# Substitutions in a minibinder against an Alteromonas AraC/XylS-type protein

The surface covered by the binder was mostly helical. It ran from a polar stretch near the target's N-terminus, across a band of aromatic and aliphatic side chains, to a short loop and a patch near the C-terminus. The target was an HTH araC/xylS-type domain-containing protein from an Alteromonas species, or possibly a single domain of that protein.

Target sequence: MARPKRFNTAQDFELQLSRIIEGLIDYHSRLPELERKDIQVAQIAEKLGVSINTLRRWCQEFSGVSAREFLAIYRVEKAKLLLKSGFKSSDVAHQLAFTEHKTFSALFKRHAHKTPSNFANYLFSAETSFLLSTRNYKAIKCLE

Starting binder, 64 residues: SKERQRDGLKLAKRFSEGQAFPYLRLIKKVKKGEKLTKEEKEQLKKIEKELNKFARKHYGEEIQ

Backbone model:
Amino acid sequence: MARPKRFNTAQDFELQLSRIIEGLIDYHSRLPELERKDIQVAQIAEKLGVSINTLRRWCQEFSGVSAREFLAIYRVEKAKLLLKSGFKSSDVAHQLAFTEHKTFSALFKRHAHKTPSNFANYLFSAETSFLLSTRNYKAIKCLE
Amino acid sequence: SKERQRDGLKLAKRFSEGQAFPYLRLIKKVKKGEKLTKEEKEQLKKIEKELNKFARKHYGEEIQ
Repeated sequence: MARPKRFNTAQDFELQLSRIIEGLIDYHSRLPELERKDIQVAQIAEKLGVSINTLRRWCQEFSGVSAREFLAIYRVEKAKLLLKSGFKSSDVAHQLAFTEHKTFSALFKRHAHKTPSNFANYLFSAETSFLLSTRNYKAIKCLE
Repeated sequence: SKERQRDGLKLAKRFSEGQAFPYLRLIKKVKKGEKLTKEEKEQLKKIEKELNKFARKHYGEEIQ
């Protein structure tokens, strides 16, 4: 049995969590339609080699958000880039291992404050809520 | 276009493998008025550089 990985920093924990989530997305998105299931927090805990309770404590200590919320944010941030890359909303939902498009759309709107279609057509500008780019760039520039 | 899709997939994969979630913690620090370390600033500059390259190539824009 592989040893649970040690985490020295929040960044180390979040990187490992992201790698596990990416593996689960890849696995589930390649399954036949009839076998496809939503990614569950228990699967993340299993890949880390810990109990769900230990995962909850680690998420509180290192990230400040639940594993479920971390998974949601991870998928929404990837979705933003994929939508701007020209993929259809249904293709994005599929690539990110959502079993239903309506689940994807609701989650996306909750986090991005726009529908996936609306976000895809939104101009690429400083006023975009594209989390990786515009608002954070200005904030970082002000700190230099 | 197919080239935009390929470039976007490559960028998304690169962000997933090493960059995607440290920036959320860094965003929280900036919003609280906390200073970023030199290493944290460098990481965010790398992310911004990749996004600007994508935006210039496919949209003719830079992130403002």

The binder's first helix supplied much of the interface, assisted by its second helix and loops. Each candidate was made from the best design so far, called the incumbent, and compared with it. All structures and changes in binding described here were computed, and none was measured.

## G8N

Binder G8, in the first helix, grazed target L81 and S85. Replacing it with asparagine was predicted to destabilize the complex severely. No reliable binding arrangement emerged, perhaps because there was little room for a side chain here. The starting design remained the incumbent.

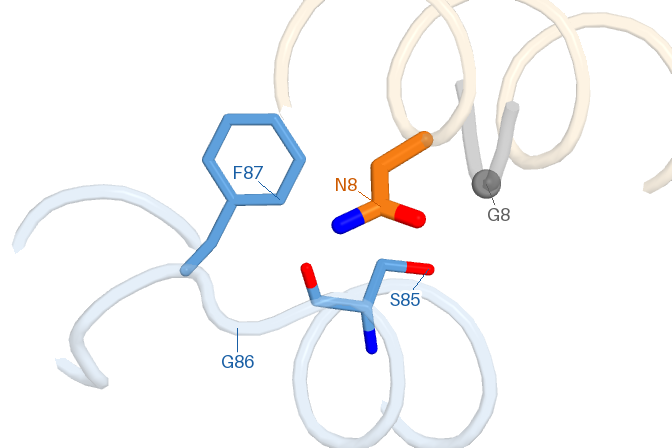
G8N overlaid on the earlier pose, with the old residue in gray, the new one in orange, and target S85, G86 and F87 in blue. In every panel, a dashed line is a polar contact in that particular model; some don't hold up in repeat predictions, and the text doesn't count them.

## L9I and I27V

In the binder's first helix, L9 rested against target L82 and F87, and I27 against target N136. Together, L9I and I27V were predicted to stabilize the complex greatly, and this candidate became the incumbent.

I9 retained only the F87 contact, while V27 met target S133. The reshaped hydrophobic side chains may have let the helix seat more comfortably, but neither substitution could be credited separately.

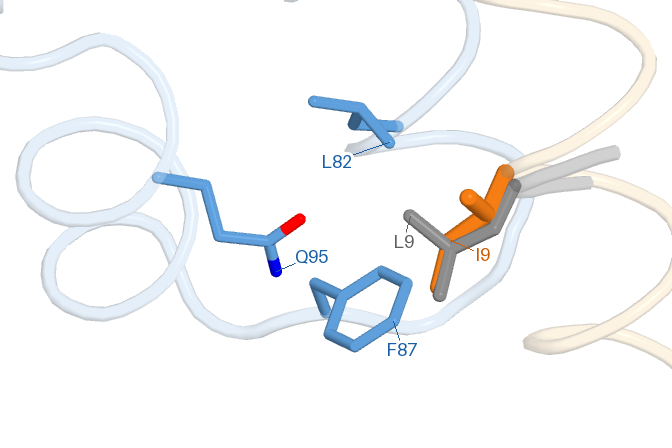
L9I beside target L82, F87 and Q95.

## G8P and F21A

This candidate put proline at binder G8, which skimmed target S85, and alanine at F21, whose ring lay among target E14, F70, I73 and Y74. The pair was predicted to be very harmful and was discarded.

The binder could not be placed with confidence. Proline tends to disrupt helices, and alanine cannot fill the space of an aromatic ring, so either could have been responsible.

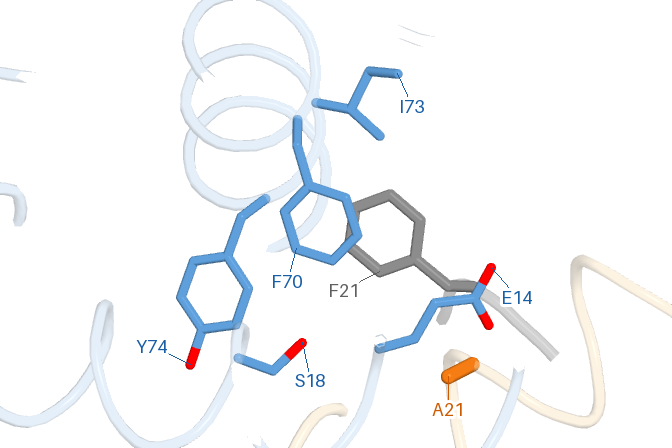
F21A overlaid on the earlier pose, among target E14, S18, F70, I73 and Y74.

## P22L

Binder P22 sat in the first helix against target Q11. Leucine here was predicted to be harmful, so proline stayed. L22 only brushed target Q11 and E14, although binder L51 gained contact with target F130. The compact proline ring probably suited this polar surface better than a longer hydrophobic side chain.

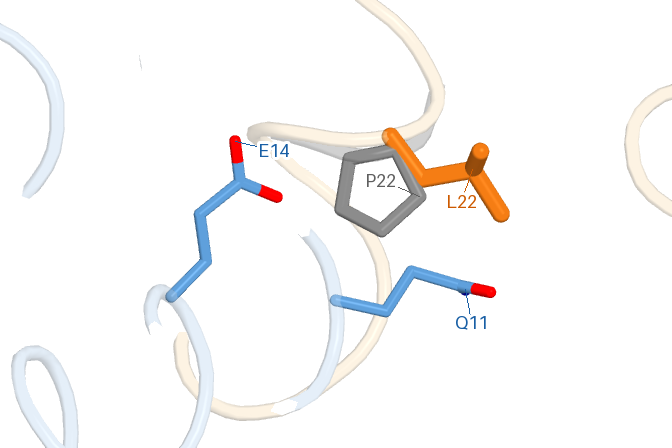
P22L with target Q11 and E14.

## F54N

In the second helix, binder F54 leaned on target S85 and F124. A change to asparagine was predicted to destabilize the complex markedly and was not kept. The resulting pose was uncertain, but a small polar amide was presumably a poor replacement for a ring lying against another aromatic residue.

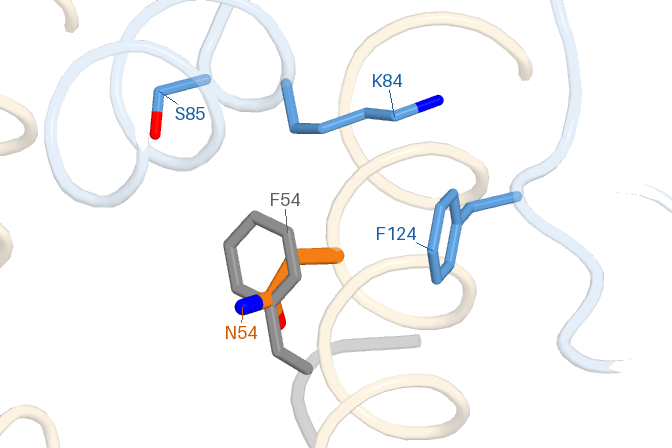
F54N near target K84, S85 and F124.

## R25F

Binder R25, in the first helix, formed a salt bridge with target E14. Phenylalanine in its place was predicted to be very harmful, and the incumbent stood.

F25 made only glancing contact with target A10, Q11 and E14. The binder shifted, bringing its L51 onto target F130 but pulling its A12 from target L82 and its S16 from target Y74 and K78. Losing the charge pair likely removed an anchor for the helix.

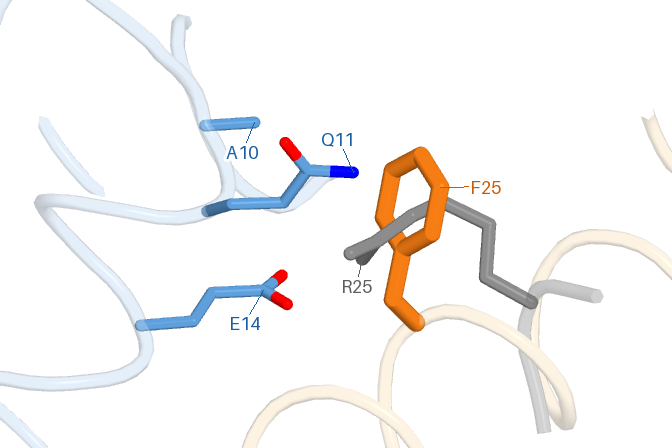
R25F beside target A10, Q11 and E14.

## A12M

The methyl group of binder A12, in the first helix, nestled among target K78, L81 and L82. Extending it to methionine was predicted to destabilize the complex strongly, so alanine was retained.

M12 touched the same residues, but the binder moved. Contacts appeared elsewhere, including a backbone hydrogen bond between binder Q5 and target S85, while binder S16 lost target Y74 and K78, and binder F21 lost target I73. The extra bulk seemed to push the helix out of its seat.

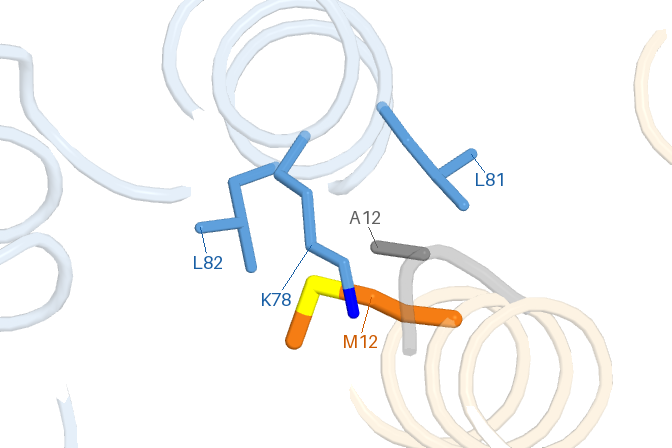
A12M among target K78, L81 and L82.

## R25Q

Here glutamine replaced binder R25, the salt-bridge partner of target E14. The substitution was predicted to be highly harmful and was dropped. No dependable pose was found. Glutamine can form hydrogen bonds but is neutral, which suggested that polarity alone could not replace the positive charge.

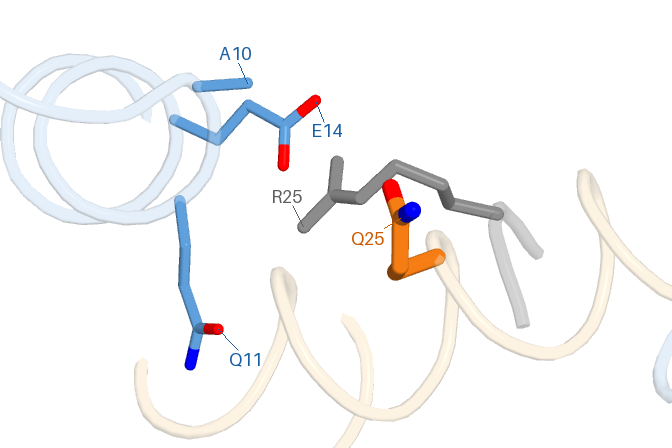
R25Q overlaid on the earlier pose, with target A10, Q11 and E14.

## K13Y

Binder K13, in the first helix, lay against target E22. Tyrosine at this site was predicted to destabilize the complex substantially, leaving the incumbent unchanged. The candidate's placement was unresolved. Although lysine had made no salt bridge, its flexibility and charge may have suited the acidic neighbour better than a rigid ring.

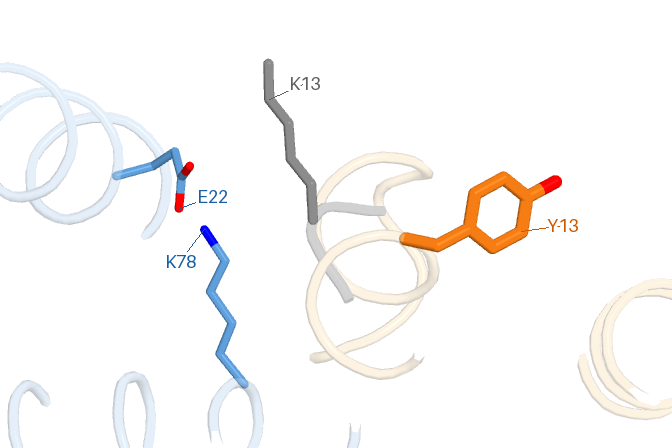
K13Y overlaid on the earlier pose, near target E22 and K78.

## G18A and E61D

Binder G18, in the first helix, lightly touched target L15. Binder E61, in a loop, lay against target F124 and S125 and hydrogen-bonded to their backbone. Combining G18A with E61D was predicted to be very harmful, and neither was carried forward.

The model gave no trustworthy arrangement. Alanine might have crowded L15, or the shorter aspartate might have fallen short of the backbone.

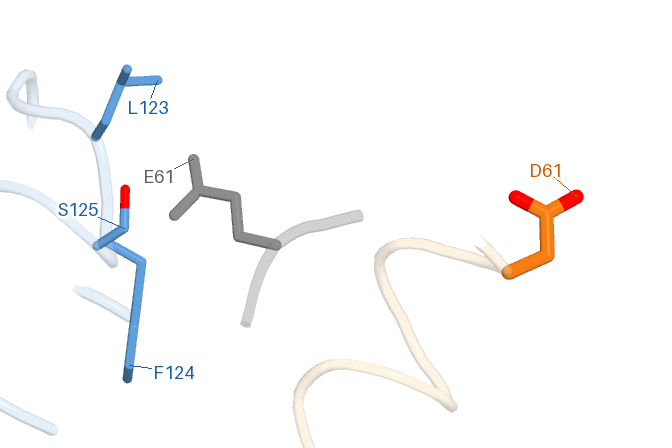
E61D overlaid on the earlier pose, beside target L123, F124 and S125.

## L51W

Binder L51, in the second helix, made a hydrophobic contact with target L132. Tryptophan was predicted to destabilize the complex severely, and leucine stayed. With no well-defined pose to inspect, one plausible explanation was that the indole ring was too large for the space.

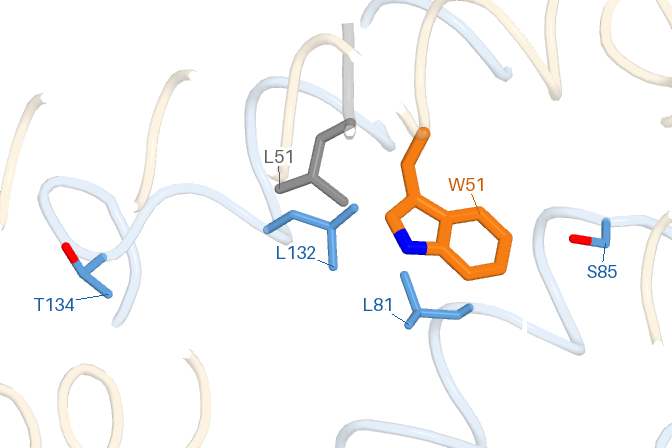
L51W with target L81, S85, L132 and T134.

## R4L and G8N

Early in the binder's first helix, R4 rested on target S85, which G8 also just reached. The R4L and G8N candidate was predicted to be very harmful and was set aside.

Its binding position was unclear. G8N alone had behaved similarly in the starting design, so it may have been enough to cause the loss, and little could be learned about R4L.

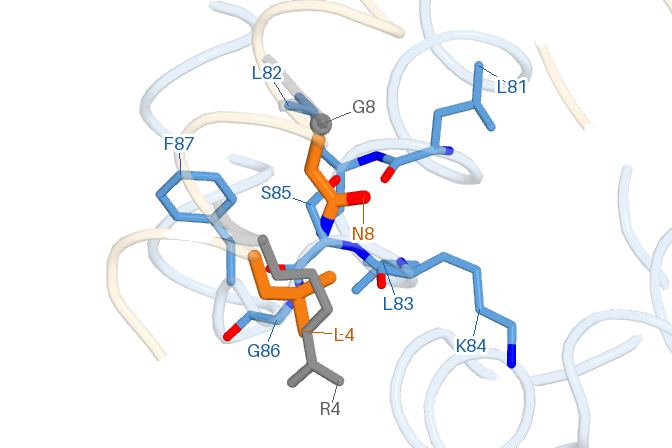
R4L and G8N overlaid on the earlier pose, along target L81 through F87.

## G8L and I9V

Binder G8, at the edge of target S85, became leucine, while binder I9, which contacted target F87, became valine. These substitutions were predicted to destabilize the complex greatly, and the incumbent held.

No reliable pose resulted. Crowding at position 8 would fit the asparagine and proline candidates too, though shortening I9 could also have contributed.

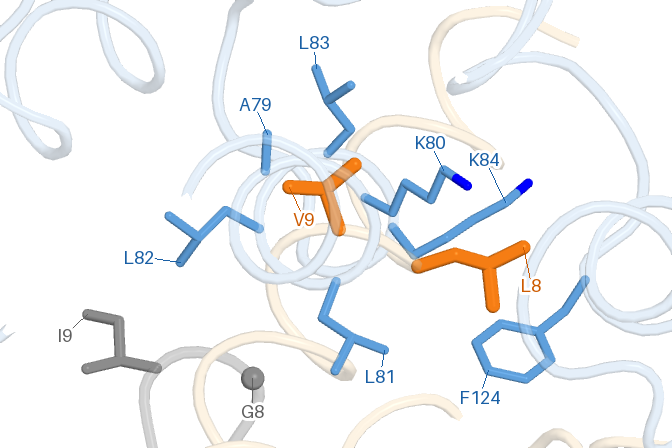
G8L and I9V overlaid on the earlier pose, with target A79 through K84 and F124.

## A20L

Binder A20, in the first helix, touched target E77. Enlarging it to leucine was predicted to be helpful, and this candidate became the incumbent, carrying L9I and I27V with it.

L20 still lay against E77. Binder E17 gained a backbone hydrogen bond to target Y74, binder P22 reached target L15, and binder R25 hydrogen-bonded to target Q11, while binder V27 left target S133. Leucine may have covered the nonpolar stem of E77 more fully and settled the neighbouring helix turns.

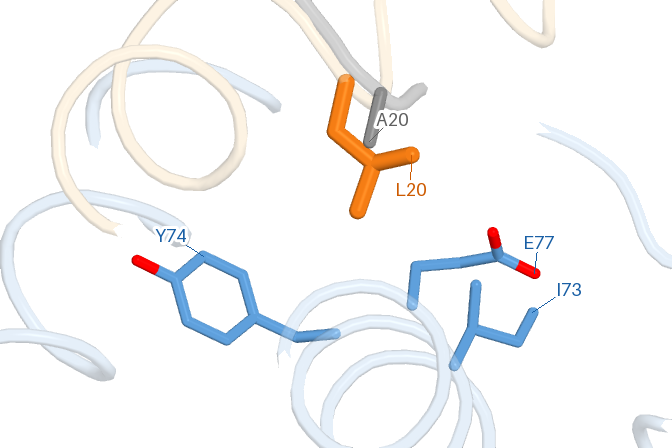
A20L beside target I73, Y74 and E77.

## Q5N

Binder Q5, in the first helix, hydrogen-bonded to the backbone of target G86 and rested on F87. Shortening it to asparagine was predicted to be very harmful, so glutamine was kept.

N5 still touched F87 but lacked the hydrogen bond, and the binder's recent gains at E17, P22 and R25 disappeared. With one methylene fewer, the amide apparently could not reach the target loop's backbone.

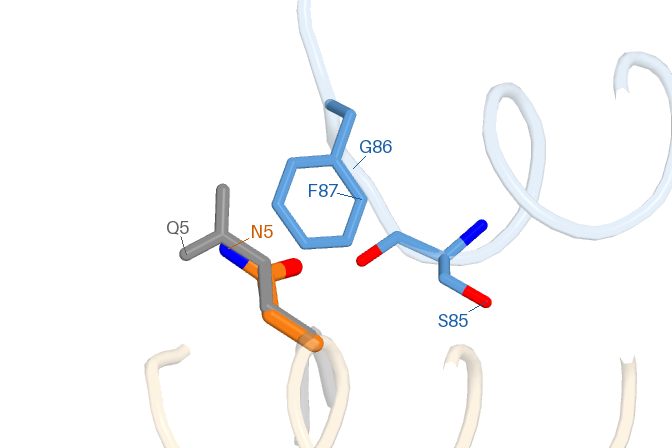
Q5N with target S85, G86 and F87.

## F21I and R25K

Binder F21 contacted target E14, F70, I73 and Y74, while binder R25 hydrogen-bonded to target Q11 and paired with E14. Introducing F21I and R25K together was predicted to destabilize the complex strongly, and both were rejected.

K25 preserved the salt bridge and touched Q11 without the hydrogen bond, whereas I21 reached only E14. The binder shifted and, despite some new contacts, its K13 lost target E22 and its E17 lost target R19 and Y74. Lost aromatic packing was a possible cause, but the two effects were not separated.

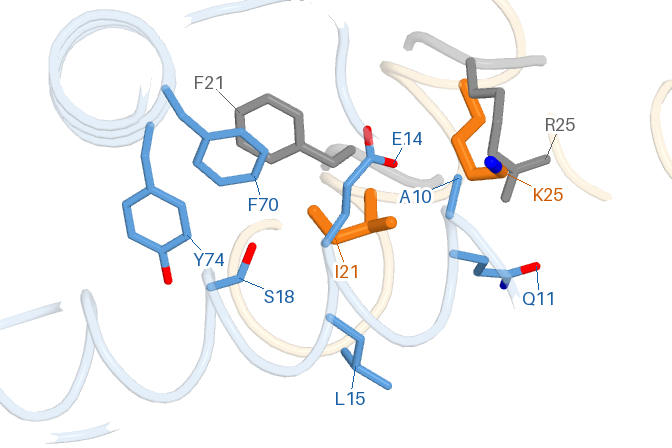
F21I and R25K with target Q11, E14, F70, Y74 and nearby residues.

## The design with L9I, A20L and I27V

The best design overall carried these substitutions, which together were predicted to stabilize the complex greatly relative to the start. Its interface was modelled with confidence.

Final binder: SKERQRDGIKLAKRFSEGQLFPYLRLVKKVKKGEKLTKEEKEQLKKIEKELNKFARKHYGEEIQ

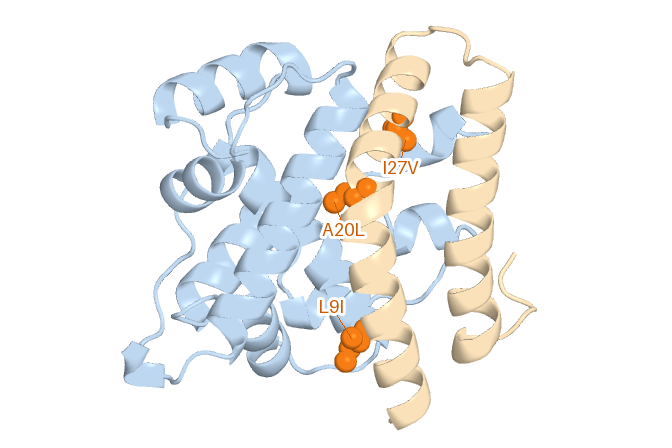
The whole final complex, with the target pale blue, the binder pale orange, and the side chains changed by L9I, A20L and I27V as orange spheres.

## What this target wanted from a binder

The predictions favored a closely seated first helix with polar anchors on either side of a hydrophobic centre. Binder Q5 supplied an amide long enough to reach the target G86 backbone, and binder R25 supplied a positive charge for target E14. Between them, the favored binder had aromatic F21 against target F70, I73 and Y74, leucine at position 20 against target E77, and aliphatic I9 against target F87. On the second helix, the predictions favored keeping L51 and F54, although F54 was not among the final contacts.

They disfavored added bulk at binder G8, A12 and L51, tyrosine at position 13, leucine at position 22, a shorter amide at position 5, and neutral replacements for R25. Extra size was predicted to help at position 20, while positions 8 and 12, facing the target around L81 and S85, were best left small.